The target is a response regulatory domain-containing protein from Candidatus Schekmanbacteria.

Target sequence: MEEKKSVLIVEDDDLYRDFLIKYFTKRSFEVTAVQNGLEGFNEVEKKEFDLVLTDIRMPVMDGIEFLKKLKDNNKTPKVVVLTAYGEMNSYVKVLNLGAFDYLHKPVDINELSAVVDKILGL

Starting nanobody binder, numbered sequentially rather than by an antibody scheme: QVQLQESGGGLVQPGGSLRLSCAASGSTFSIILMGWYRQAPGKQRELVAAIFTDGVAYYADSVKGRFTISRDNAKNTVYLQMNSLKPEDTAVYYCTADLDLGLNLYWGQGTQVTVSS

Structure prediction before any mutation:
Amino acid sequence: MEEKKSVLIVEDDDLYRDFLIKYFTKRSFEVTAVQNGLEGFNEVEKKEFDLVLTDIRMPVMDGIEFLKKLKDNNKTPKVVVLTAYGEMNSYVKVLNLGAFDYLHKPVDINELSAVVDKILGL
Amino acid sequence: QVQLQESGGGLVQPGGSLRLSCAASGSTFSIILMGWYRQAPGKQRELVAAIFTDGVAYYADSVKGRFTISRDNAKNTVYLQMNSLKPEDTAVYYCTADLDLGLNLYWGQGTQVTVSS
Repeated sequence: MEEKKSVLIVEDDDLYRDFLIKYFTKRSFEVTAVQNGLEGFNEVEKKEFDLVLTDIRMPVMDGIEFLKKLKDNNKTPKVVVLTAYGEMNSYVKVLNLGAFDYLHKPVDINELSAVVDKILGL
Repeated sequence: QVQLQESGGGLVQPGGSLRLSCAASGSTFSIILMGWYRQAPGKQRELVAAIFTDGVAYYADSVKGRFTISRDNAKNTVYLQMNSLKPEDTAVYYCTADLDLGLNLYWGQGTQVTVSS
């Protein structure tokens, strides 16, 4: 029996979060969605995820702080970071914190699909 | 085979409005995700807005509050209402259709939008 892949979406923008939930649900993922990095970390403590998709700029705990907290607590999920153009002047920082990949916002649907296909082993 | 036909582009003054339309033909079922991309001279193509059949939509930050995407599922037609246009919105706008959320977007030929004094 093959289990569904699971995704944690960490995104504070209500509209974008709803869009991502629908996208991944239609791609047959088990979807968990939260609004900041602290909530994201709490979910990673509860279970393992095949993919974590996180924005960088968020209230309460941003994506950089979230990545640091994962690393400091020996959590190694595959994290894909969503970034606005220009925020990735520190692309090396994100990779050094253990991010699997990043995507520029506004997210190209083909690029999102390629990342998802890598996670699905396609 | 899906064919996409854009209309509504043109020349407009800063602060003005345009409404783009794109009708999809060649599909016997509703298209899961439709959207608009744009490409300005010398820049990479970027997503402007996308909308699912039930109205769940995504917008680029640069257009939020100014642009509204909508669709008519019976006609497989997507619209982009563009208000408060700025010179940086000048680009060729491409309609897209995604039938399966895979790597195969269908593309229109594009319609030019020019925002200039």

However plausible they look, all structures and binding effects here are computed, not measured.

Problem: The binder's Ile32 (CDR1) rests against target Lys26, and its Asp54 (CDR2) forms a salt bridge with target Lys22. Could p.Ile32Tyr with p.Asp54Trp give a tighter predicted hold?

Solution: No, a far looser predicted hold, with no reliable binding pose. Losing an acid and adding bulky rings beside these lysines may be responsible, but the mutations are not separated. The starting design remains the baseline.

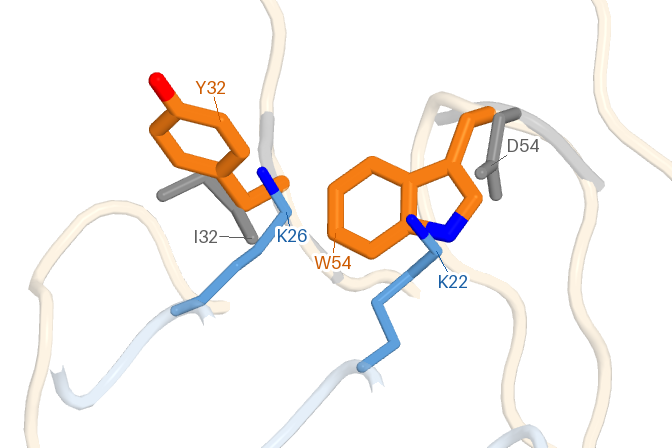
Mutations p.Ile32Tyr and p.Asp54Trp are overlaid on the earlier pose, with old side chains gray, new ones orange, and target Lys22 and Lys26 blue. The close-ups each come from a single predicted structure, whose polar contacts are dashed; the discussion ignores those that don't recur across predictions.

Problem: Binder Val56 (CDR2) contacts target Asp18, Phe19 and Lys22. In CDR3, Leu101 lies against target Tyr23, Lys26 and Arg27, and Leu105 against target Asn110. Going by predicted binding, would I regret ordering p.Val56Thr, p.Leu101Phe and p.Leu105Asp together?

Solution: Probably; predicted binding gets much worse, and the model cannot place the binder with confidence. Added polarity or crowding by the ring could each contribute.

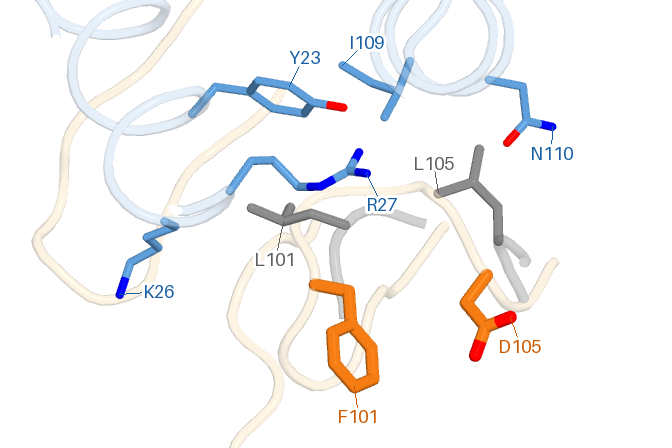
Mutations p.Leu101Phe and p.Leu105Asp are overlaid on the earlier pose near target Tyr23, Arg27 and Asn110.

Problem: Binder Phe52 (CDR2) nestles against target Phe19, Lys22 and Tyr23, and Val56 shares part of that surface. Identify the predicted impact of p.Phe52Trp with p.Val56Thr on binding strength.

Solution: Predicted strength decreases, and no dependable pose emerges. The larger indole may fit poorly, or threonine's hydroxyl may be unwelcome beside the target's Phe19.

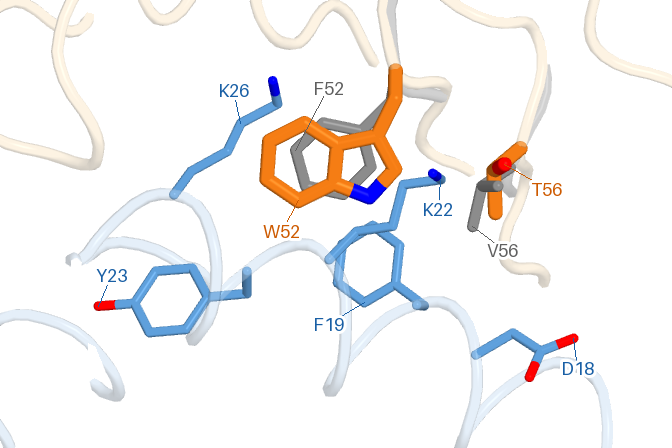
Mutations p.Phe52Trp and p.Val56Thr are shown with target Phe19, Lys22 and Tyr23.

Problem: Binder Leu103 (CDR3) sits on the target's helical Ser113 and Ala114. Should I expect p.Leu103Trp to leave binding intact, or change it?

Solution: Expect a large change for the worse, with the pose uncertain. This version of the loop may be unable to seat so big a ring.

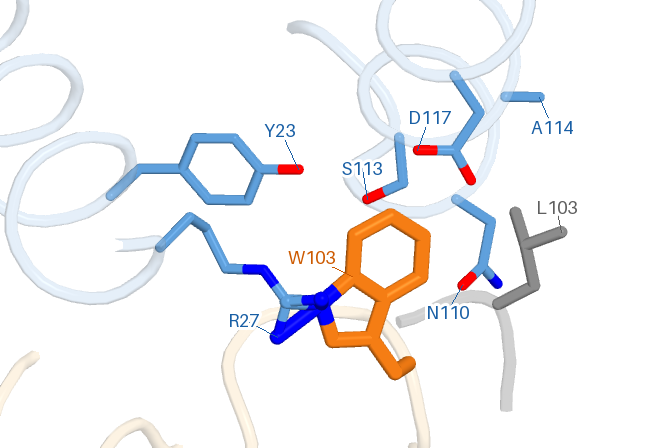
Mutation p.Leu103Trp is shown with target Ser113, Ala114 and Asp117.

Problem: Binder Ala57 (CDR2) only grazes target Leu15 and Phe19. Should p.Ala57Val be considered a predicted downgrade from the baseline?

Solution: Yes, a predicted downgrade. Valine grazes the same residues, while the binder's distant Gly102 loses its backbone hydrogen bond to target Ser113. The local contacts do not explain this.

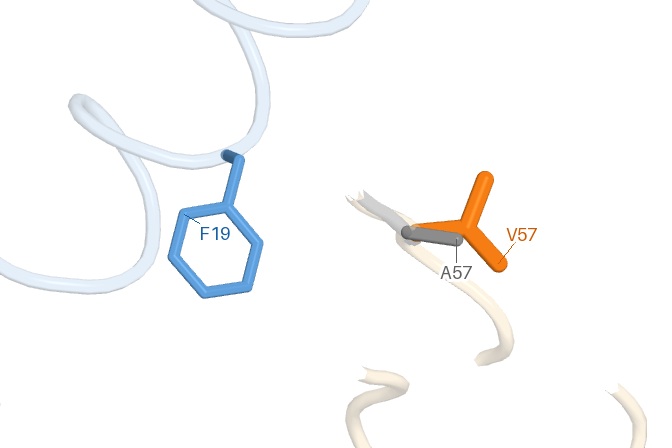
Mutation p.Ala57Val is shown with target Phe19.

Problem: Binder Tyr58 (CDR2) contacts target Tyr16, Phe19 and Pro106 and hydrogen-bonds to the target's Val107 backbone. Binder Leu101 lies along target Tyr23, Lys26 and Arg27, and Leu105 meets target Asn110. What's the verdict on p.Tyr58Phe, p.Leu101Phe and p.Leu105Ile?

Solution: Unfavorable, with much weaker predicted binding and no trustworthy pose. Phe101 also appears in an earlier weak variant, which makes its bulk a suspect, but it is not isolated.

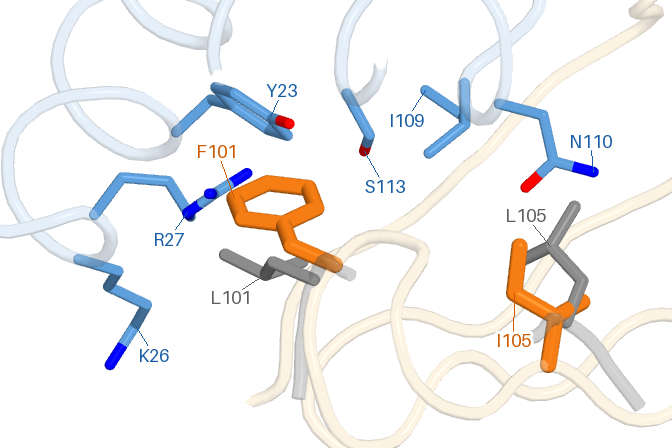
Mutations p.Leu101Phe and p.Leu105Ile are overlaid on the earlier pose near target Tyr23, Arg27 and Asn110.

Problem: Binder Ile32 touches target Lys26, Ala57 skims target Leu15 and Phe19, and Tyr58 reaches target Tyr16, Phe19, Pro106 and Val107. Could p.Ile32Asp, p.Ala57Val and p.Tyr58Met tighten the modeled hold?

Solution: Yes, a tighter modeled hold, and all three enter the baseline. Asp32 adds a salt bridge to target Lys26, Val57 stays marginal, and Met58 keeps only the contacts with target Tyr16 and Phe19. CDR3 gives up some contact with target Arg27 and Ser113. Charge pairing and methionine's flexibility may outweigh those losses, though the credit belongs to the set.

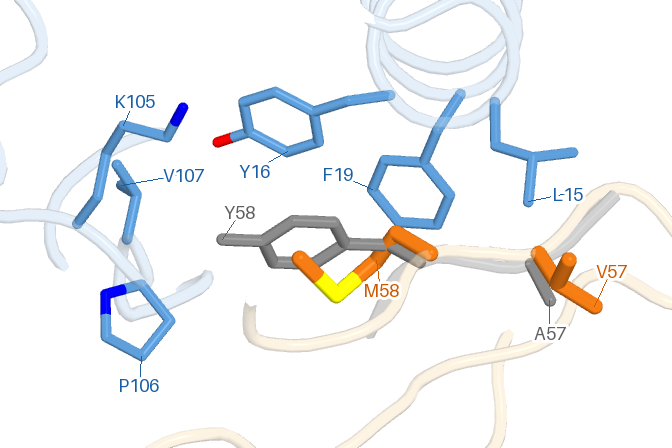
Mutations p.Tyr58Met and p.Ala57Val are shown with target Leu15, Tyr16, Phe19 and Pro106.

Problem: Binder Phe52 now contacts target Phe19, Lys22, Tyr23 and Lys26. Val57 brushes target Leu15 and Phe19, and Met58 rests on target Tyr16 and Phe19. Would the predictions make me regret ordering p.Phe52Trp, p.Val57Ala and p.Met58Tyr together?

Solution: Probably; predicted binding falls sharply, leaving no convincing pose. Trp52 may again be too large, but the two reversions prevent assigning blame.

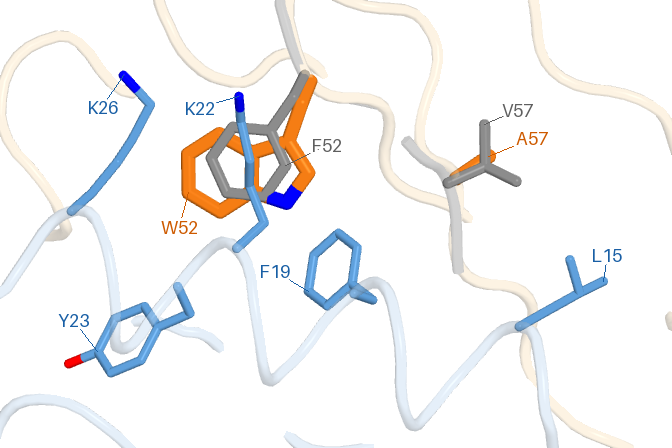
Mutations p.Phe52Trp and p.Val57Ala are shown with target Leu15, Phe19 and Tyr23.

Problem: Binder Val56 leans on target Phe19 and Lys22, while Asp98 (CDR3) hardly reaches target Ile109. Identify the predicted impact of p.Val56Asn with p.Asp98Val.

Solution: Predicted binding strength decreases greatly, and the pose is unresolved. An amide may suit the nonpolar contact poorly, or Asp98 may help shape its own loop.

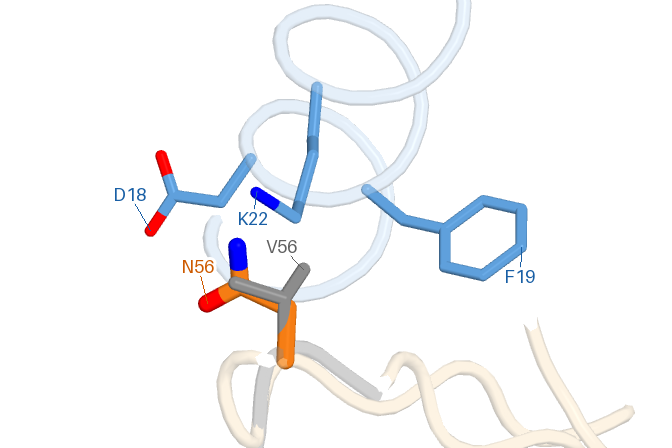
Mutation p.Val56Asn is overlaid on the earlier pose near target Asp18, Phe19 and Lys22.

Problem: Binder Met58 lies against the target's aromatic Tyr16 and Phe19. Should I expect p.Met58Tyr alone to preserve binding, or change it?

Solution: Expect it to change greatly for the worse, with no reliable pose. This isolates methionine's value in the baseline. Since tyrosine sits comfortably in the starting design, its rigid ring may be a problem only alongside the binder's Val57 or Asp32.

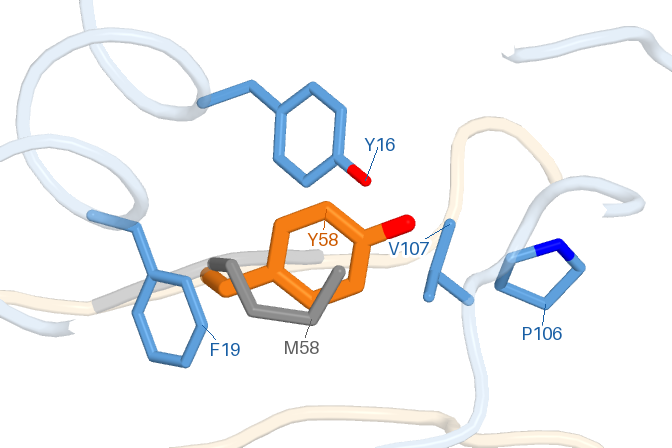
Mutation p.Met58Tyr is shown with target Tyr16, Phe19, Pro106 and Val107.

Problem: Binder Asp54 touches target Lys22 and pairs with its charge. Should p.Asp54Glu be considered a predicted downgrade?

Solution: No, a predicted upgrade, and Glu54 joins the baseline. It still lies against target Lys22, but its salt bridge moves to target Lys26, and binder Val56 regains contact with target Asp18. The extra methylene probably lets the acid reach along one lysine to the other.

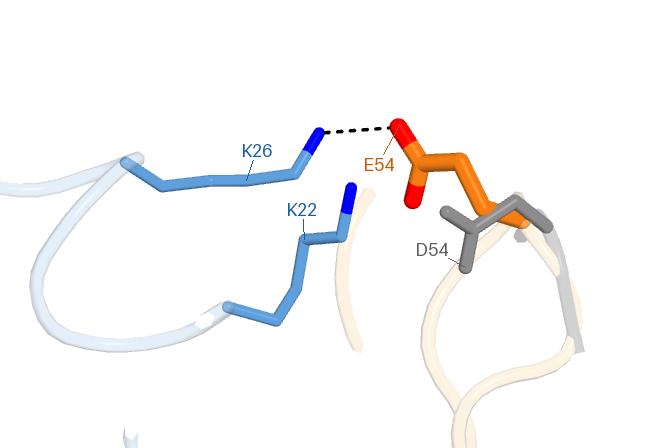
Mutation p.Asp54Glu is shown with target Lys22 and Lys26.

Problem: Binder Glu54 spans target Lys22 and Lys26, and Val57 now rests on target Leu15. What's the verdict on p.Glu54Asp with p.Val57Ala?

Solution: Unfavorable, with weaker predicted binding. Asp54 pairs with target Lys22 again, and Ala57 only skims target Leu15 and Phe19. Binder Val56 loses target Asp18 and Lys22, and framework Arg45 loses its salt bridge to target Asp108. The shorter side chains seem to seat CDR2 less snugly, although undoing Glu54 could alone explain the decline.

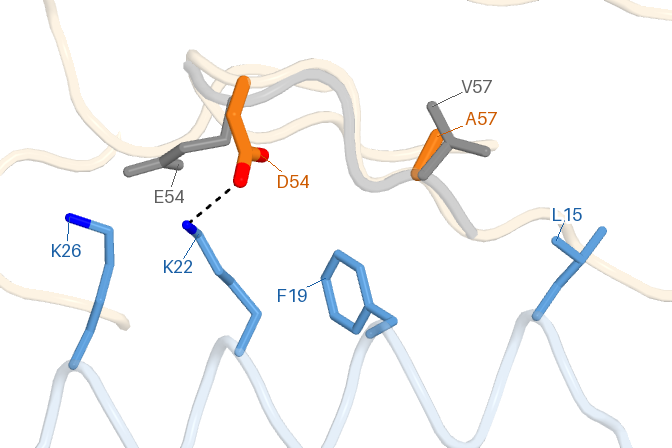
Mutations p.Glu54Asp and p.Val57Ala are shown with target Leu15, Lys22 and Lys26.

Problem: In this baseline, binder Leu103 makes only glancing contact with target Asp117. Could p.Leu103Trp give a tighter predicted hold here?

Solution: No, a looser predicted hold. Trp103 settles against target Asp117, but binder Leu101 loses its backbone hydrogen bond to target Ser113. The ring may gain its contact by displacing the loop.

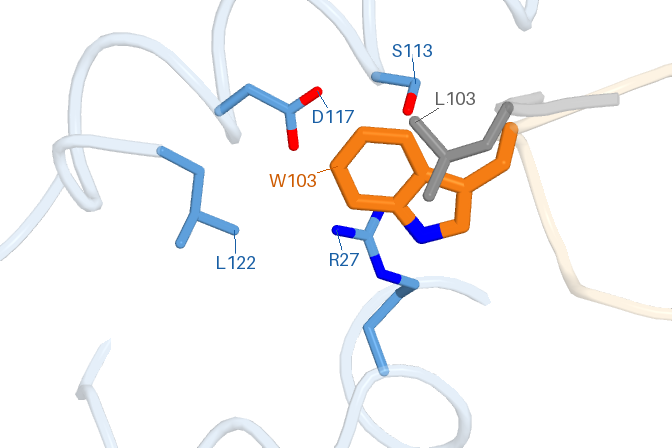
Mutation p.Leu103Trp is shown with target Arg27, Ser113 and Asp117.

Problem: Binder Leu103 grazes target Asp117, and Leu105 grazes target Asn110. On predicted binding, is p.Leu103Trp with p.Leu105Ile an order I'd regret?

Solution: No, predicted binding improves, and both mutations join the baseline. Trp103 covers target Ser113, Ala114 and Asp117 and hydrogen-bonds to that aspartate. Ile105 has no lasting target contact, and framework Tyr37 loses its contacts with target Asp108 and Ile109. Only Ile105 distinguishes this from the previous trial, so its branched side chain may shape CDR3 to seat the indole.

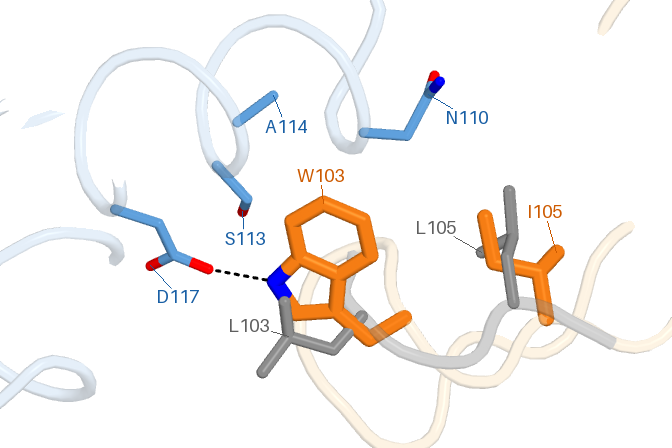
Mutations p.Leu103Trp and p.Leu105Ile are shown with target Asn110, Ser113, Ala114 and Asp117.

Problem: Binder Glu54 engages target Lys22 and Lys26, Val56 contacts target Asp18, Phe19 and Lys22, and Trp103 covers target Ser113, Ala114 and Asp117. Identify the predicted impact of p.Glu54Asp, p.Val56Thr and p.Trp103Leu.

Solution: Predicted binding strength decreases. Asp54 is left with a salt bridge to target Lys22, Thr56 keeps only target Phe19, and Leu103 scarcely reaches target Asp117. Contact shrinks at every changed site, so the cost may be shared.

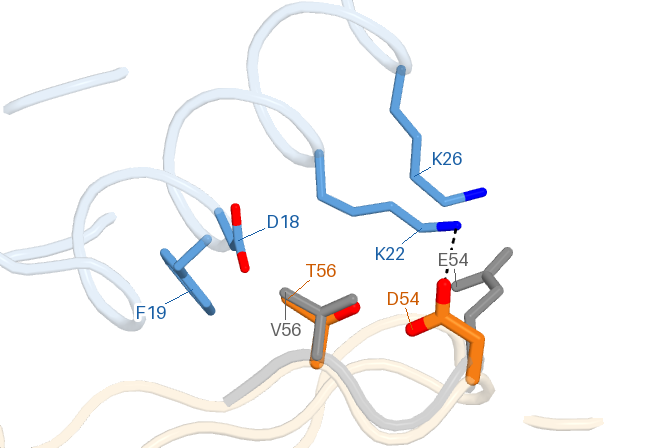
Mutations p.Val56Thr and p.Glu54Asp are shown with target Asp18, Phe19, Lys22 and Lys26.

Problem: Binder Asp32 and Glu54 both form salt bridges with target Lys26, and Glu54 also touches target Lys22. Should I expect p.Asp32Thr with p.Glu54Gln to leave binding intact, or change it?

Solution: Expect a large change for the worse, without a credible pose. Both replacements are polar but neutral, suggesting that this lysine patch needs negative charge from at least one position.

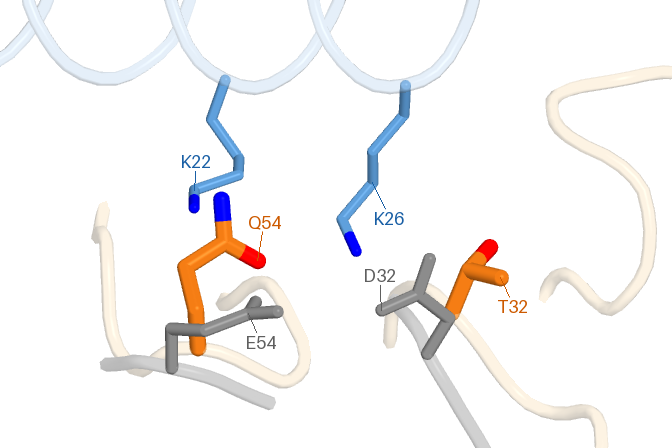
Mutations p.Glu54Gln and p.Asp32Thr are overlaid on the earlier pose near target Lys22 and Lys26.

Problem: Binder Phe52 contacts target Phe19, Lys22, Tyr23 and Lys26. Leu101 lies on target Tyr23, Lys26 and Arg27, its backbone bonded to target Ser113, and Gly102 skims target Ile109 and Asn110. Are p.Phe52Leu, p.Leu101Ile and p.Gly102Ala together a predicted downgrade?

Solution: Yes, a large predicted downgrade, with the pose in doubt. Lost aromatic packing or a stiffer CDR3 could be responsible; this trial cannot tell them apart.

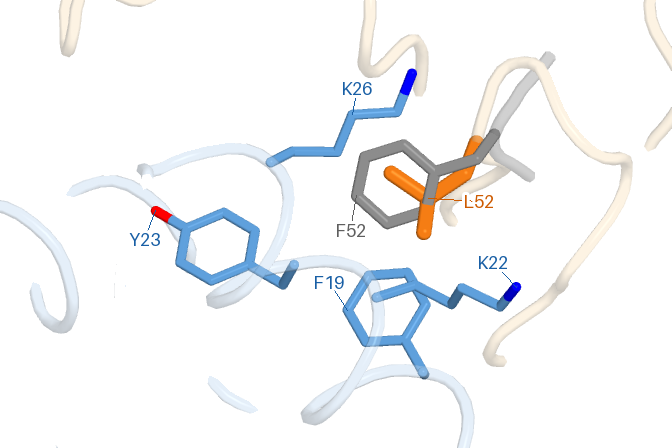
Mutation p.Phe52Leu is shown with target Phe19, Lys22, Tyr23 and Lys26.

The best design overall carries p.Ile32Asp, p.Asp54Glu, p.Ala57Val, p.Tyr58Met, p.Leu103Trp and p.Leu105Ile. It is predicted to bind far better than the start, with a confidently modeled interface.

Final sequence: QVQLQESGGGLVQPGGSLRLSCAASGSTFSIDLMGWYRQAPGKQRELVAAIFTEGVVMYADSVKGRFTISRDNAKNTVYLQMNSLKPEDTAVYYCTADLDLGWNIYWGQGTQVTVSS

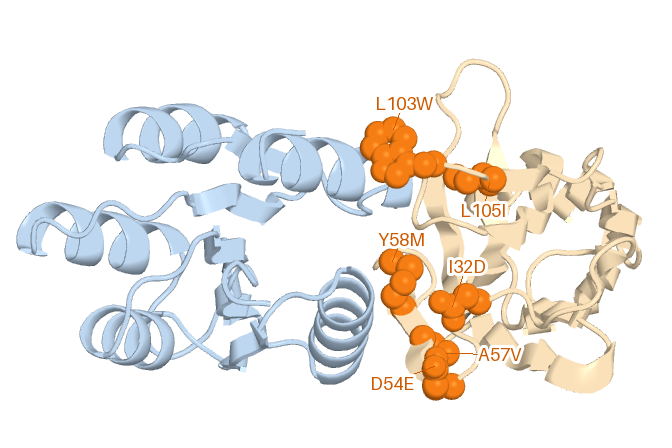
The final complex shows the target in pale blue, the binder in pale orange, and side chains that differ from the start as orange spheres.

The predictions favor nonpolar cover for the target's helical Leu15, Tyr16, Phe19 and Tyr23, supplied by binder Leu33, Ala50, Phe52, Val56, Val57, Met58, Tyr59 and Leu101. Beside this patch, they favor acids facing the target's lysines: binder Asp32 and the longer Glu54, both paired with target Lys26. Framework Lys64 adds a salt bridge to target Asp13. Across target Ser113, Ala114 and Asp117, they favor the broad, hydrogen-bonding ring of binder Trp103, but only with Ile105 alongside.

They disfavor neutralizing both of those acids, restoring binder Tyr58 once Asp32 and Val57 are present, and introducing Trp103 or Val57 alone into the starting binder. Variants that replace binder Phe52 or Leu101, or make position 56 polar, also fare worse in the predictions, though always alongside other mutations, so those cautions are less certain.